The target was a DUF86 domain-containing protein.

Target sequence: MDLQTRVLTIISDIDRFFRDYEKITSEGAIQDADTTRFHAISMVLFTILNLSFELGEEVIGYRHAGLPSTYRDIFRILWEEKLIDENIREKMSHMVYYRNRLAHQYAGLNREDIDAIISNIDVIKNYIQKMKVALKEVSSC

Starting antibody Fv, numbered sequentially along each chain: VH: EVQLQESGPSLVKPSQTLSLTCSVTGVEEDEMTGNWIRKFPGNKFEYMGYILVSGRAYYNPSLKSRISFTRDTSKNQFYLKLNSVTTEDTATYYCAISYKNIWGAGTTVTVSS VL: DVVMTQSPVSLPVSLGDQASISCRSSQSLVNRGGNNYLHWFLQKPGQSPKLLIYKASNRASGVPDRFSGSGSGTDFTFKISRVEAEDLGVYFCFQGLYYPFTFGGGTKLEIK

Here is the predicted structure of the unmutated complex.
Amino acid sequence: MDLQTRVLTIISDIDRFFRDYEKITSEGAIQDADTTRFHAISMVLFTILNLSFELGEEVIGYRHAGLPSTYRDIFRILWEEKLIDENIREKMSHMVYYRNRLAHQYAGLNREDIDAIISNIDVIKNYIQKMKVALKEVSSC
Amino acid sequence: EVQLQESGPSLVKPSQTLSLTCSVTGVEEDEMTGNWIRKFPGNKFEYMGYILVSGRAYYNPSLKSRISFTRDTSKNQFYLKLNSVTTEDTATYYCAISYKNIWGAGTTVTVSS
Amino acid sequence: DVVMTQSPVSLPVSLGDQASISCRSSQSLVNRGGNNYLHWFLQKPGQSPKLLIYKASNRASGVPDRFSGSGSGTDFTFKISRVEAEDLGVYFCFQGLYYPFTFGGGTKLEIK
Repeated sequence: MDLQTRVLTIISDIDRFFRDYEKITSEGAIQDADTTRFHAISMVLFTILNLSFELGEEVIGYRHAGLPSTYRDIFRILWEEKLIDENIREKMSHMVYYRNRLAHQYAGLNREDIDAIISNIDVIKNYIQKMKVALKEVSSC
Repeated sequence: EVQLQESGPSLVKPSQTLSLTCSVTGVEEDEMTGNWIRKFPGNKFEYMGYILVSGRAYYNPSLKSRISFTRDTSKNQFYLKLNSVTTEDTATYYCAISYKNIWGAGTTVTVSS
Repeated sequence: DVVMTQSPVSLPVSLGDQASISCRSSQSLVNRGGNNYLHWFLQKPGQSPKLLIYKASNRASGVPDRFSGSGSGTDFTFKISRVEAEDLGVYFCFQGLYYPFTFGGGTKLEIK
């Protein structure tokens, strides 16, 4: 799969999962007893985070900015290349912690982890927009 | 703290497939980039390729038709497979999660009949 | 592929001497962000390579200040201000900008 196809697929999937996010959250607060909505939002947020990190990898490769060792390393590199500011770097680096907790604690939902990700959803959107800008020449070819 | 160890055969016959494992310990991250580098006799290094944090692999074009990388995140391992080896594949093979500063000790593989 | 040319191939020294190693690349190693993706490694016998200098001039963690790197674009220099016995081995430059990444041929630092 070539670079353009990979980038367009990632962006399309991100947009689709954000539509799912908006649908789930538009129905009001997720009650503790509503395990169906908790599982749904957990999978949606987990997927958004994974795709967001993958998009950062594509930017690093396209910009010839070395090779990240871990997901957290993606955000350090993007910051050193001046593609994201310190607030985005810090917040997105912390999202790796929550992504990993979701991966390991999936069977037992944790409201605090979900709430933490949701409270940073605007930062995640801002990050994705900056990555889209950095990849504009790829996606427009 | 972070340690990498290569494992696999020290001797492989020509035309066979070389399979190596990199085992990683001391890392809190679930996902890591895996790199493979080899050193031929005479101090000549070749960067063989990498498997990204997200799991997509990239290969040196000189090896493209013969090489593949995979990984098992649950075991903190990543793997090298090199098909159709010849005596020219005799080298010390290194794995790394940072091509700059986190390398394994290396394993010497001889291809001989 | 980017060709990395090191000189000298062998560098005999006395302990306490200065040492200087040159690395030239066939293409500029500066990315859009202005960083030089040229790194220096030391490999001692029976050991894996150890990073000394990254991005041309930055010392890796734990590397003594007697090691330094300089240069930009296509021409790079690695220096040891006072050679110690533990510094003996083969030094390699490495470019991490253009795939496939490539190494120099090495410079053996050895006692006269």

All structures and effects on binding described here come from modeling, and none has been tested experimentally.

Binding was evaluated for methionine in place of light Leu97, which was predicted to help. Like leucine, methionine rested against target His64 and hydrogen-bonded to it through its backbone. Elsewhere, light Asn31 and Asn35 gained hydrogen bonds to the target backbone, while heavy Glu31 lost a salt bridge to target Arg99. These mixed changes left the cause unclear. The variant became the current lead.

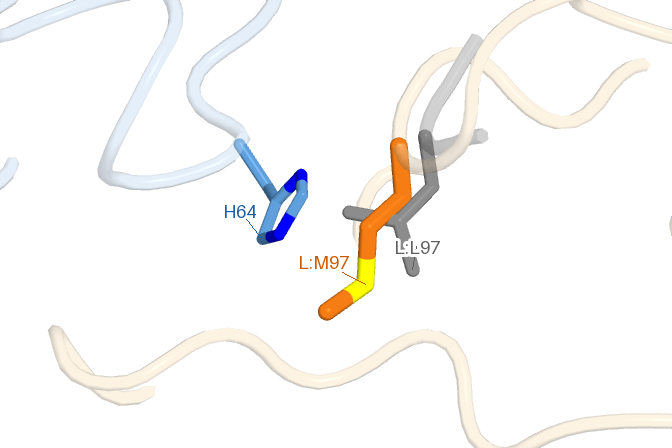
Methionine in place of light Leu97 beside target His64, with the old side chain gray, the new one orange and target residues blue. Dashes in these pictures mark polar contacts in a single prediction; only those that persist from model to model count as bonds in the text.

With aspartate in place of heavy Tyr50 and leucine in place of heavy Arg56, the modeled interaction lost much of its strength against the current lead. Tyrosine had lain against target Leu67, and arginine had formed a salt bridge with target Glu58. The variant could not be placed reliably, so its contacts were unknown, and both mutations were dropped.

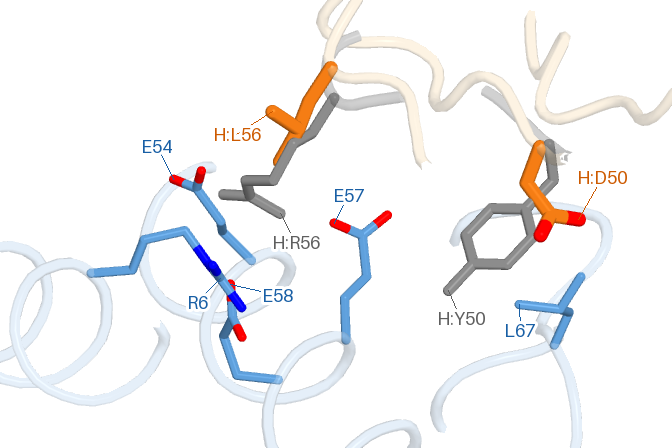
Aspartate at heavy 50 and leucine at heavy 56, overlaid on the earlier pose near target Arg6, Glu58 and Leu67.

Proline in place of heavy Val53 appeared to boost predicted binding. It kept valine's contacts with target Thr70 and Tyr71 and added a backbone hydrogen bond to Tyr71. Heavy Ser54 gained a backbone bond to target Glu57, and heavy Glu31 recovered its salt bridge. Proline restricts the backbone and may have held this loop, CDR-H2, in a suitable shape. It was carried forward.

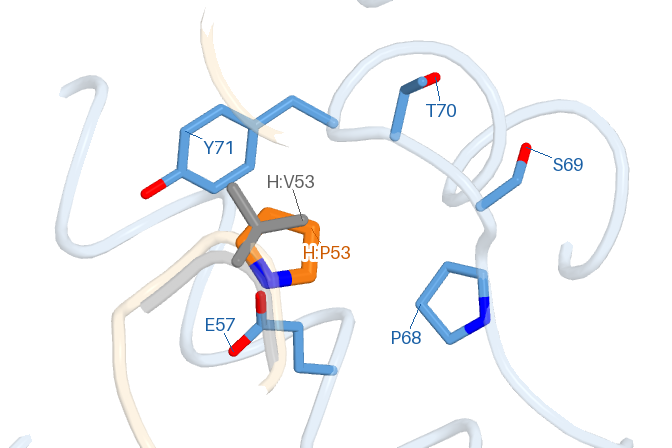
Proline in place of heavy Val53, near target Glu57, Thr70 and Tyr71.

Proline in place of heavy Asp30, together with isoleucine in place of heavy Met32, helped binding in the model. Proline gave up aspartate's contact with target Asn100 and its hydrogen bond to target His104, but heavy Glu31 now bonded to that histidine. Isoleucine, like methionine, only grazed target Ser69 and Thr70. The benefit may have come from the shape of CDR-H1, though neither mutation could be credited alone. Both joined the current lead.

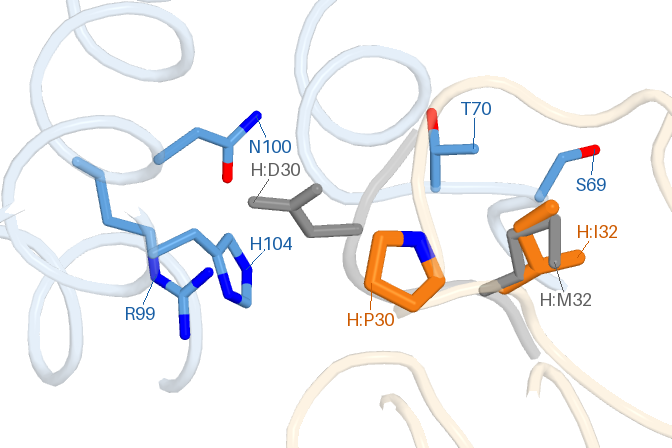
Proline at heavy 30 and isoleucine at heavy 32, with target Ser69, Thr70, Asn100 and His104.

The variant with leucine in place of heavy Pro53 and isoleucine in place of light Tyr37 made a far weaker predicted interaction than the current lead. Leucine touched more of the target, including Pro68 and Ile74, but its backbone bonded to target Glu57 instead of Tyr71, and heavy Ser54 lost a hydrogen bond to Glu57. Isoleucine lacked tyrosine's bonds to target Ala65 and Glu81. Either mutation could have been responsible, and neither was kept.

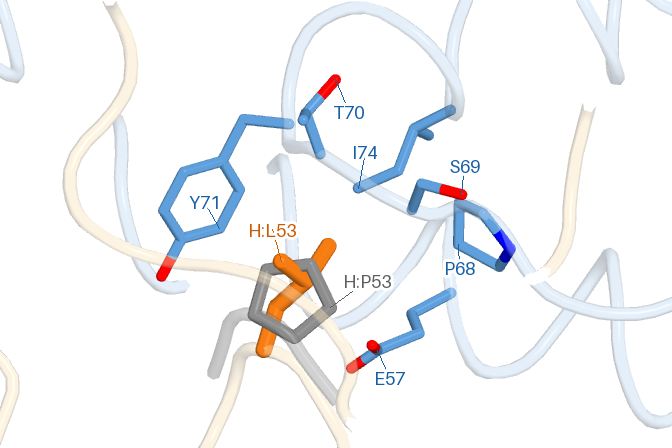
Leucine in place of heavy Pro53, among target Glu57, Pro68, Tyr71 and Ile74.

In the modeling, valine in place of heavy Ser54 appeared to compromise binding severely. Serine had bonded to target Glu57 through both its backbone and its hydroxyl. Valine made neither bond and leaned on target Tyr71 instead, probably a poor exchange for a small polar group suited to a carboxylate. Serine stayed.

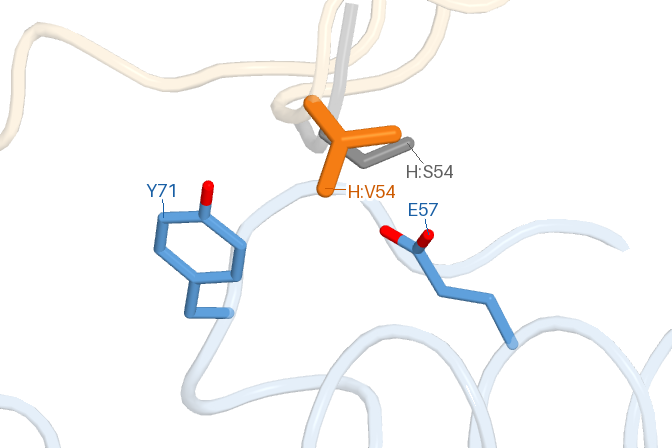
Valine in place of heavy Ser54, near target Glu57 and Tyr71.

Leucine in place of heavy Arg56 was evaluated alone and was predicted to hurt binding. It scarcely reached target Glu58, so the salt bridge disappeared. That bridge seemed to outweigh any repulsion between the arginine and nearby target Arg6, and arginine was retained. The loss was smaller than when aspartate also replaced heavy Tyr50, hinting that the aspartate had added harm, although the lead had changed in between.

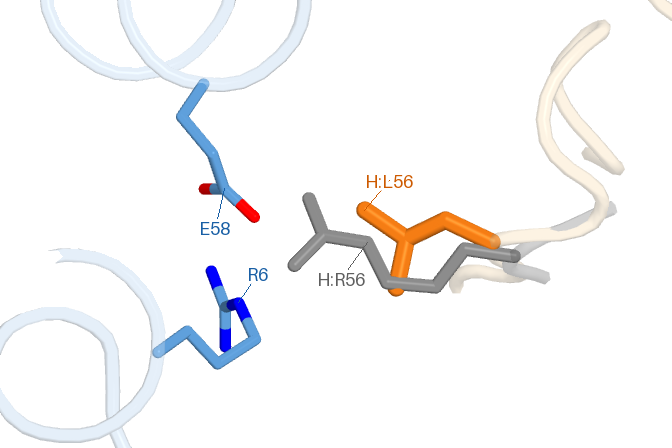
Leucine in place of heavy Arg56, with target Arg6 and Glu58.

With glycine in place of light Tyr98, the computed interaction kept roughly the strength of the current lead. The ring had rested on target His64, whereas glycine made no lasting contact. The ring was perhaps dispensable because light Asn31 and Met97 also held that histidine. The mutation was not adopted.

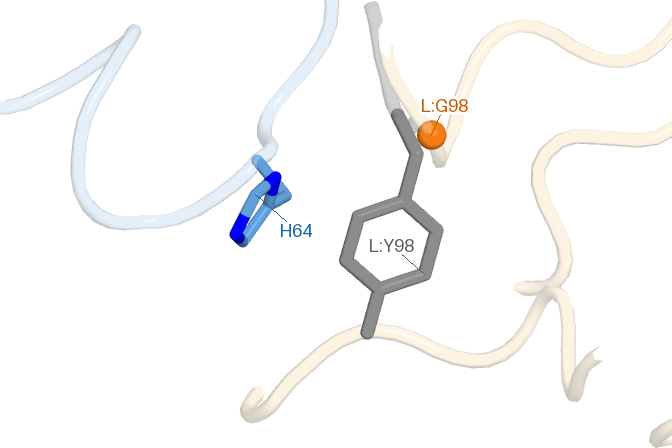
Glycine in place of light Tyr98, beside target His64.

Phenylalanine in place of heavy Leu52 appeared to weaken predicted binding sharply. It kept leucine's contacts with target Glu57 and Pro68 and also reached target Leu67. However, heavy Pro53 lost its contact with target Thr70 and its bond to Tyr71, and heavy Ser54 lost its backbone bond to target Glu57. The bulkier ring probably displaced its neighbors, so its extra contact came at their expense. Leucine remained.

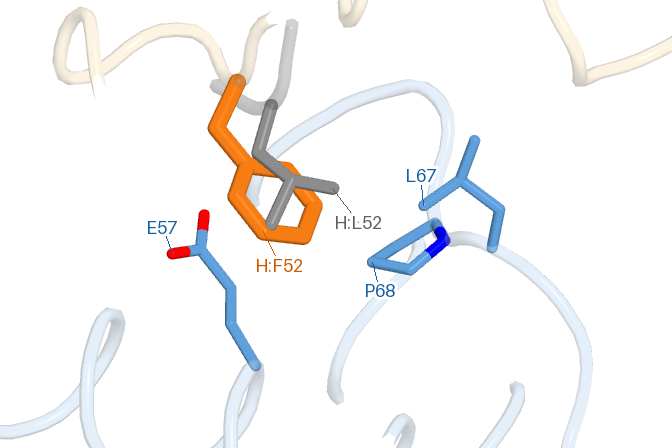
Phenylalanine in place of heavy Leu52, with target Glu57, Leu67 and Pro68.

Binding was next estimated for glutamate in place of light Arg32 with arginine in place of light Tyr37, which together neither helped nor hurt. Glutamate turned a like-charge encounter with target Arg63 into a salt bridge, but gave up the bridge to target Glu137. The new arginine only brushed target His64, Ala65 and Gly66, losing tyrosine's hydrogen bonds. Gains and losses may have canceled, and the current lead was unchanged.

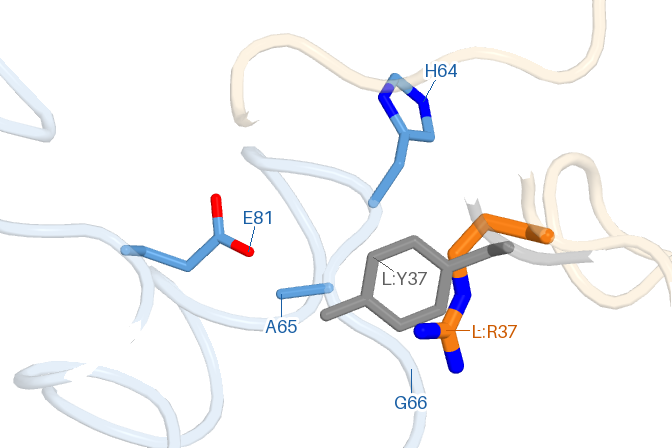
Arginine in place of light Tyr37, near target His64, Ala65, Gly66 and Glu81.

The variant carrying aspartate in place of heavy Glu31 matched the current lead in predicted strength. The shorter acid still touched target Tyr71 and paired with target Arg99, but no longer bonded to target His104, suggesting that this bond mattered little. Glutamate was kept.

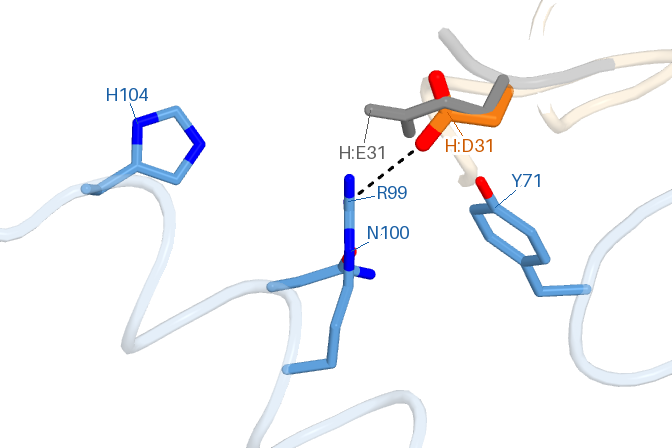
Aspartate in place of heavy Glu31, with target Tyr71, Arg99 and His104.

Arginine in place of heavy Ser54, combined with leucine in place of heavy Tyr58, appeared to reduce modeled binding greatly. Arginine touched target Asn50 and formed a salt bridge with target Glu54, but abandoned both bonds to target Glu57. Leucine lost tyrosine's hydrogen bond to target Arg6, and heavy Leu52 and Pro53 also lost contacts. The result echoed valine at heavy 54, though the leucine may have contributed. Both were discarded.

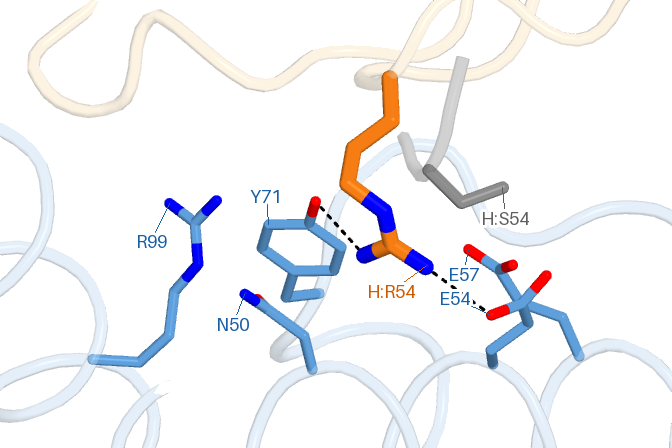
Arginine in place of heavy Ser54, with target Asn50, Glu54 and Glu57.

Evaluated alone, lysine in place of light Tyr37 was predicted neither to help nor to hurt binding. It kept contact with target Ala65 but lost the hydrogen bonds to that residue's backbone and to target Glu81. Those bonds thus seemed expendable, which cast suspicion on leucine at heavy 53 in the earlier pairing, without clearing isoleucine at light 37. Tyrosine stayed.

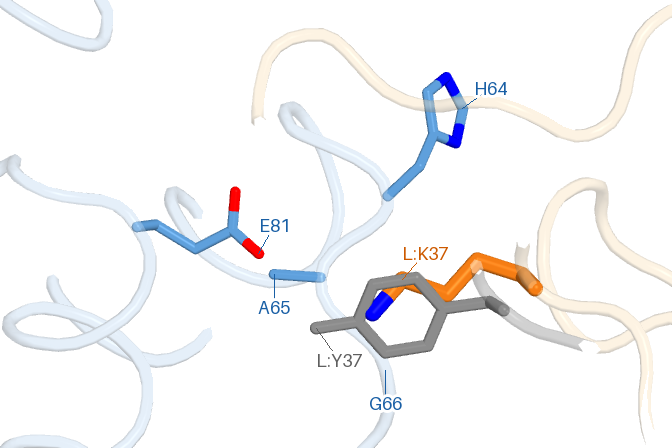
Lysine in place of light Tyr37, near target Ala65, Gly66 and Glu81.

With valine in place of heavy Tyr99, the expected interaction remained about as strong as the current lead's. Tyrosine had bonded to target Ser69 through its backbone, while valine had no consistent contact. This CDR-H3 position apparently contributed little, and the mutation was left out.

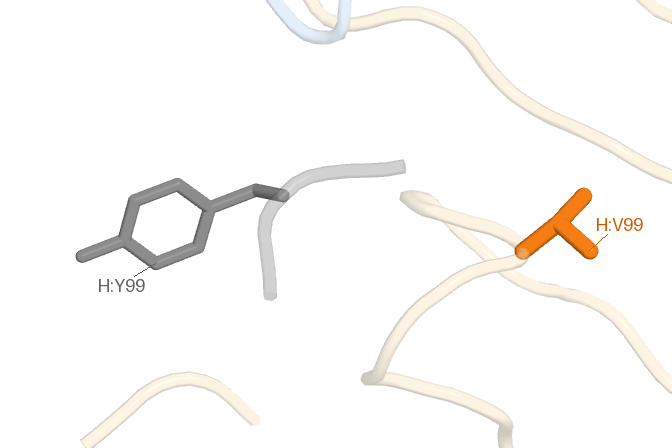
Valine in place of heavy Tyr99, with the earlier binder overlaid on the new pose and no target residue close enough to draw.

The best design carried methionine at light 97, proline at heavy 30 and 53, and isoleucine at heavy 32. It was predicted to bind far better than the starting antibody, with a confidently modeled interface.

Final sequences: VH: EVQLQESGPSLVKPSQTLSLTCSVTGVEEPEITGNWIRKFPGNKFEYMGYILPSGRAYYNPSLKSRISFTRDTSKNQFYLKLNSVTTEDTATYYCAISYKNIWGAGTTVTVSS VL: DVVMTQSPVSLPVSLGDQASISCRSSQSLVNRGGNNYLHWFLQKPGQSPKLLIYKASNRASGVPDRFSGSGSGTDFTFKISRVEAEDLGVYFCFQGMYYPFTFGGGTKLEIK

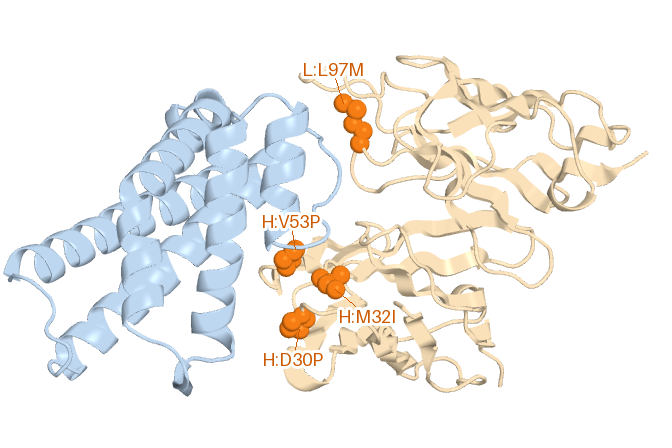
The final complex, with the target pale blue, the antibody pale orange and the mutated side chains as orange spheres.

For this target, the predictions favor a closely fitted CDR-H2 against target Glu57, Glu58 and Pro68 through Tyr71. That means leucine rather than a bulkier ring at heavy 52, proline at 53, a small hydrogen-bonding serine at 54 and a positive arginine at 56. They also favor methionine at light 97 beside target His64, and proline and isoleucine together at heavy 30 and 32. Either acid suited heavy 31, opposite target Arg99. The tyrosines at heavy 50 and 58 were changed only in pairs and are safest retained, whereas those at light 37, light 98 and heavy 99 each tolerated a replacement. Above all, the models argue against removing the salt bridge to target Glu58 or gaining new contacts at the cost of the hydrogen bonds to target Glu57 and Tyr71.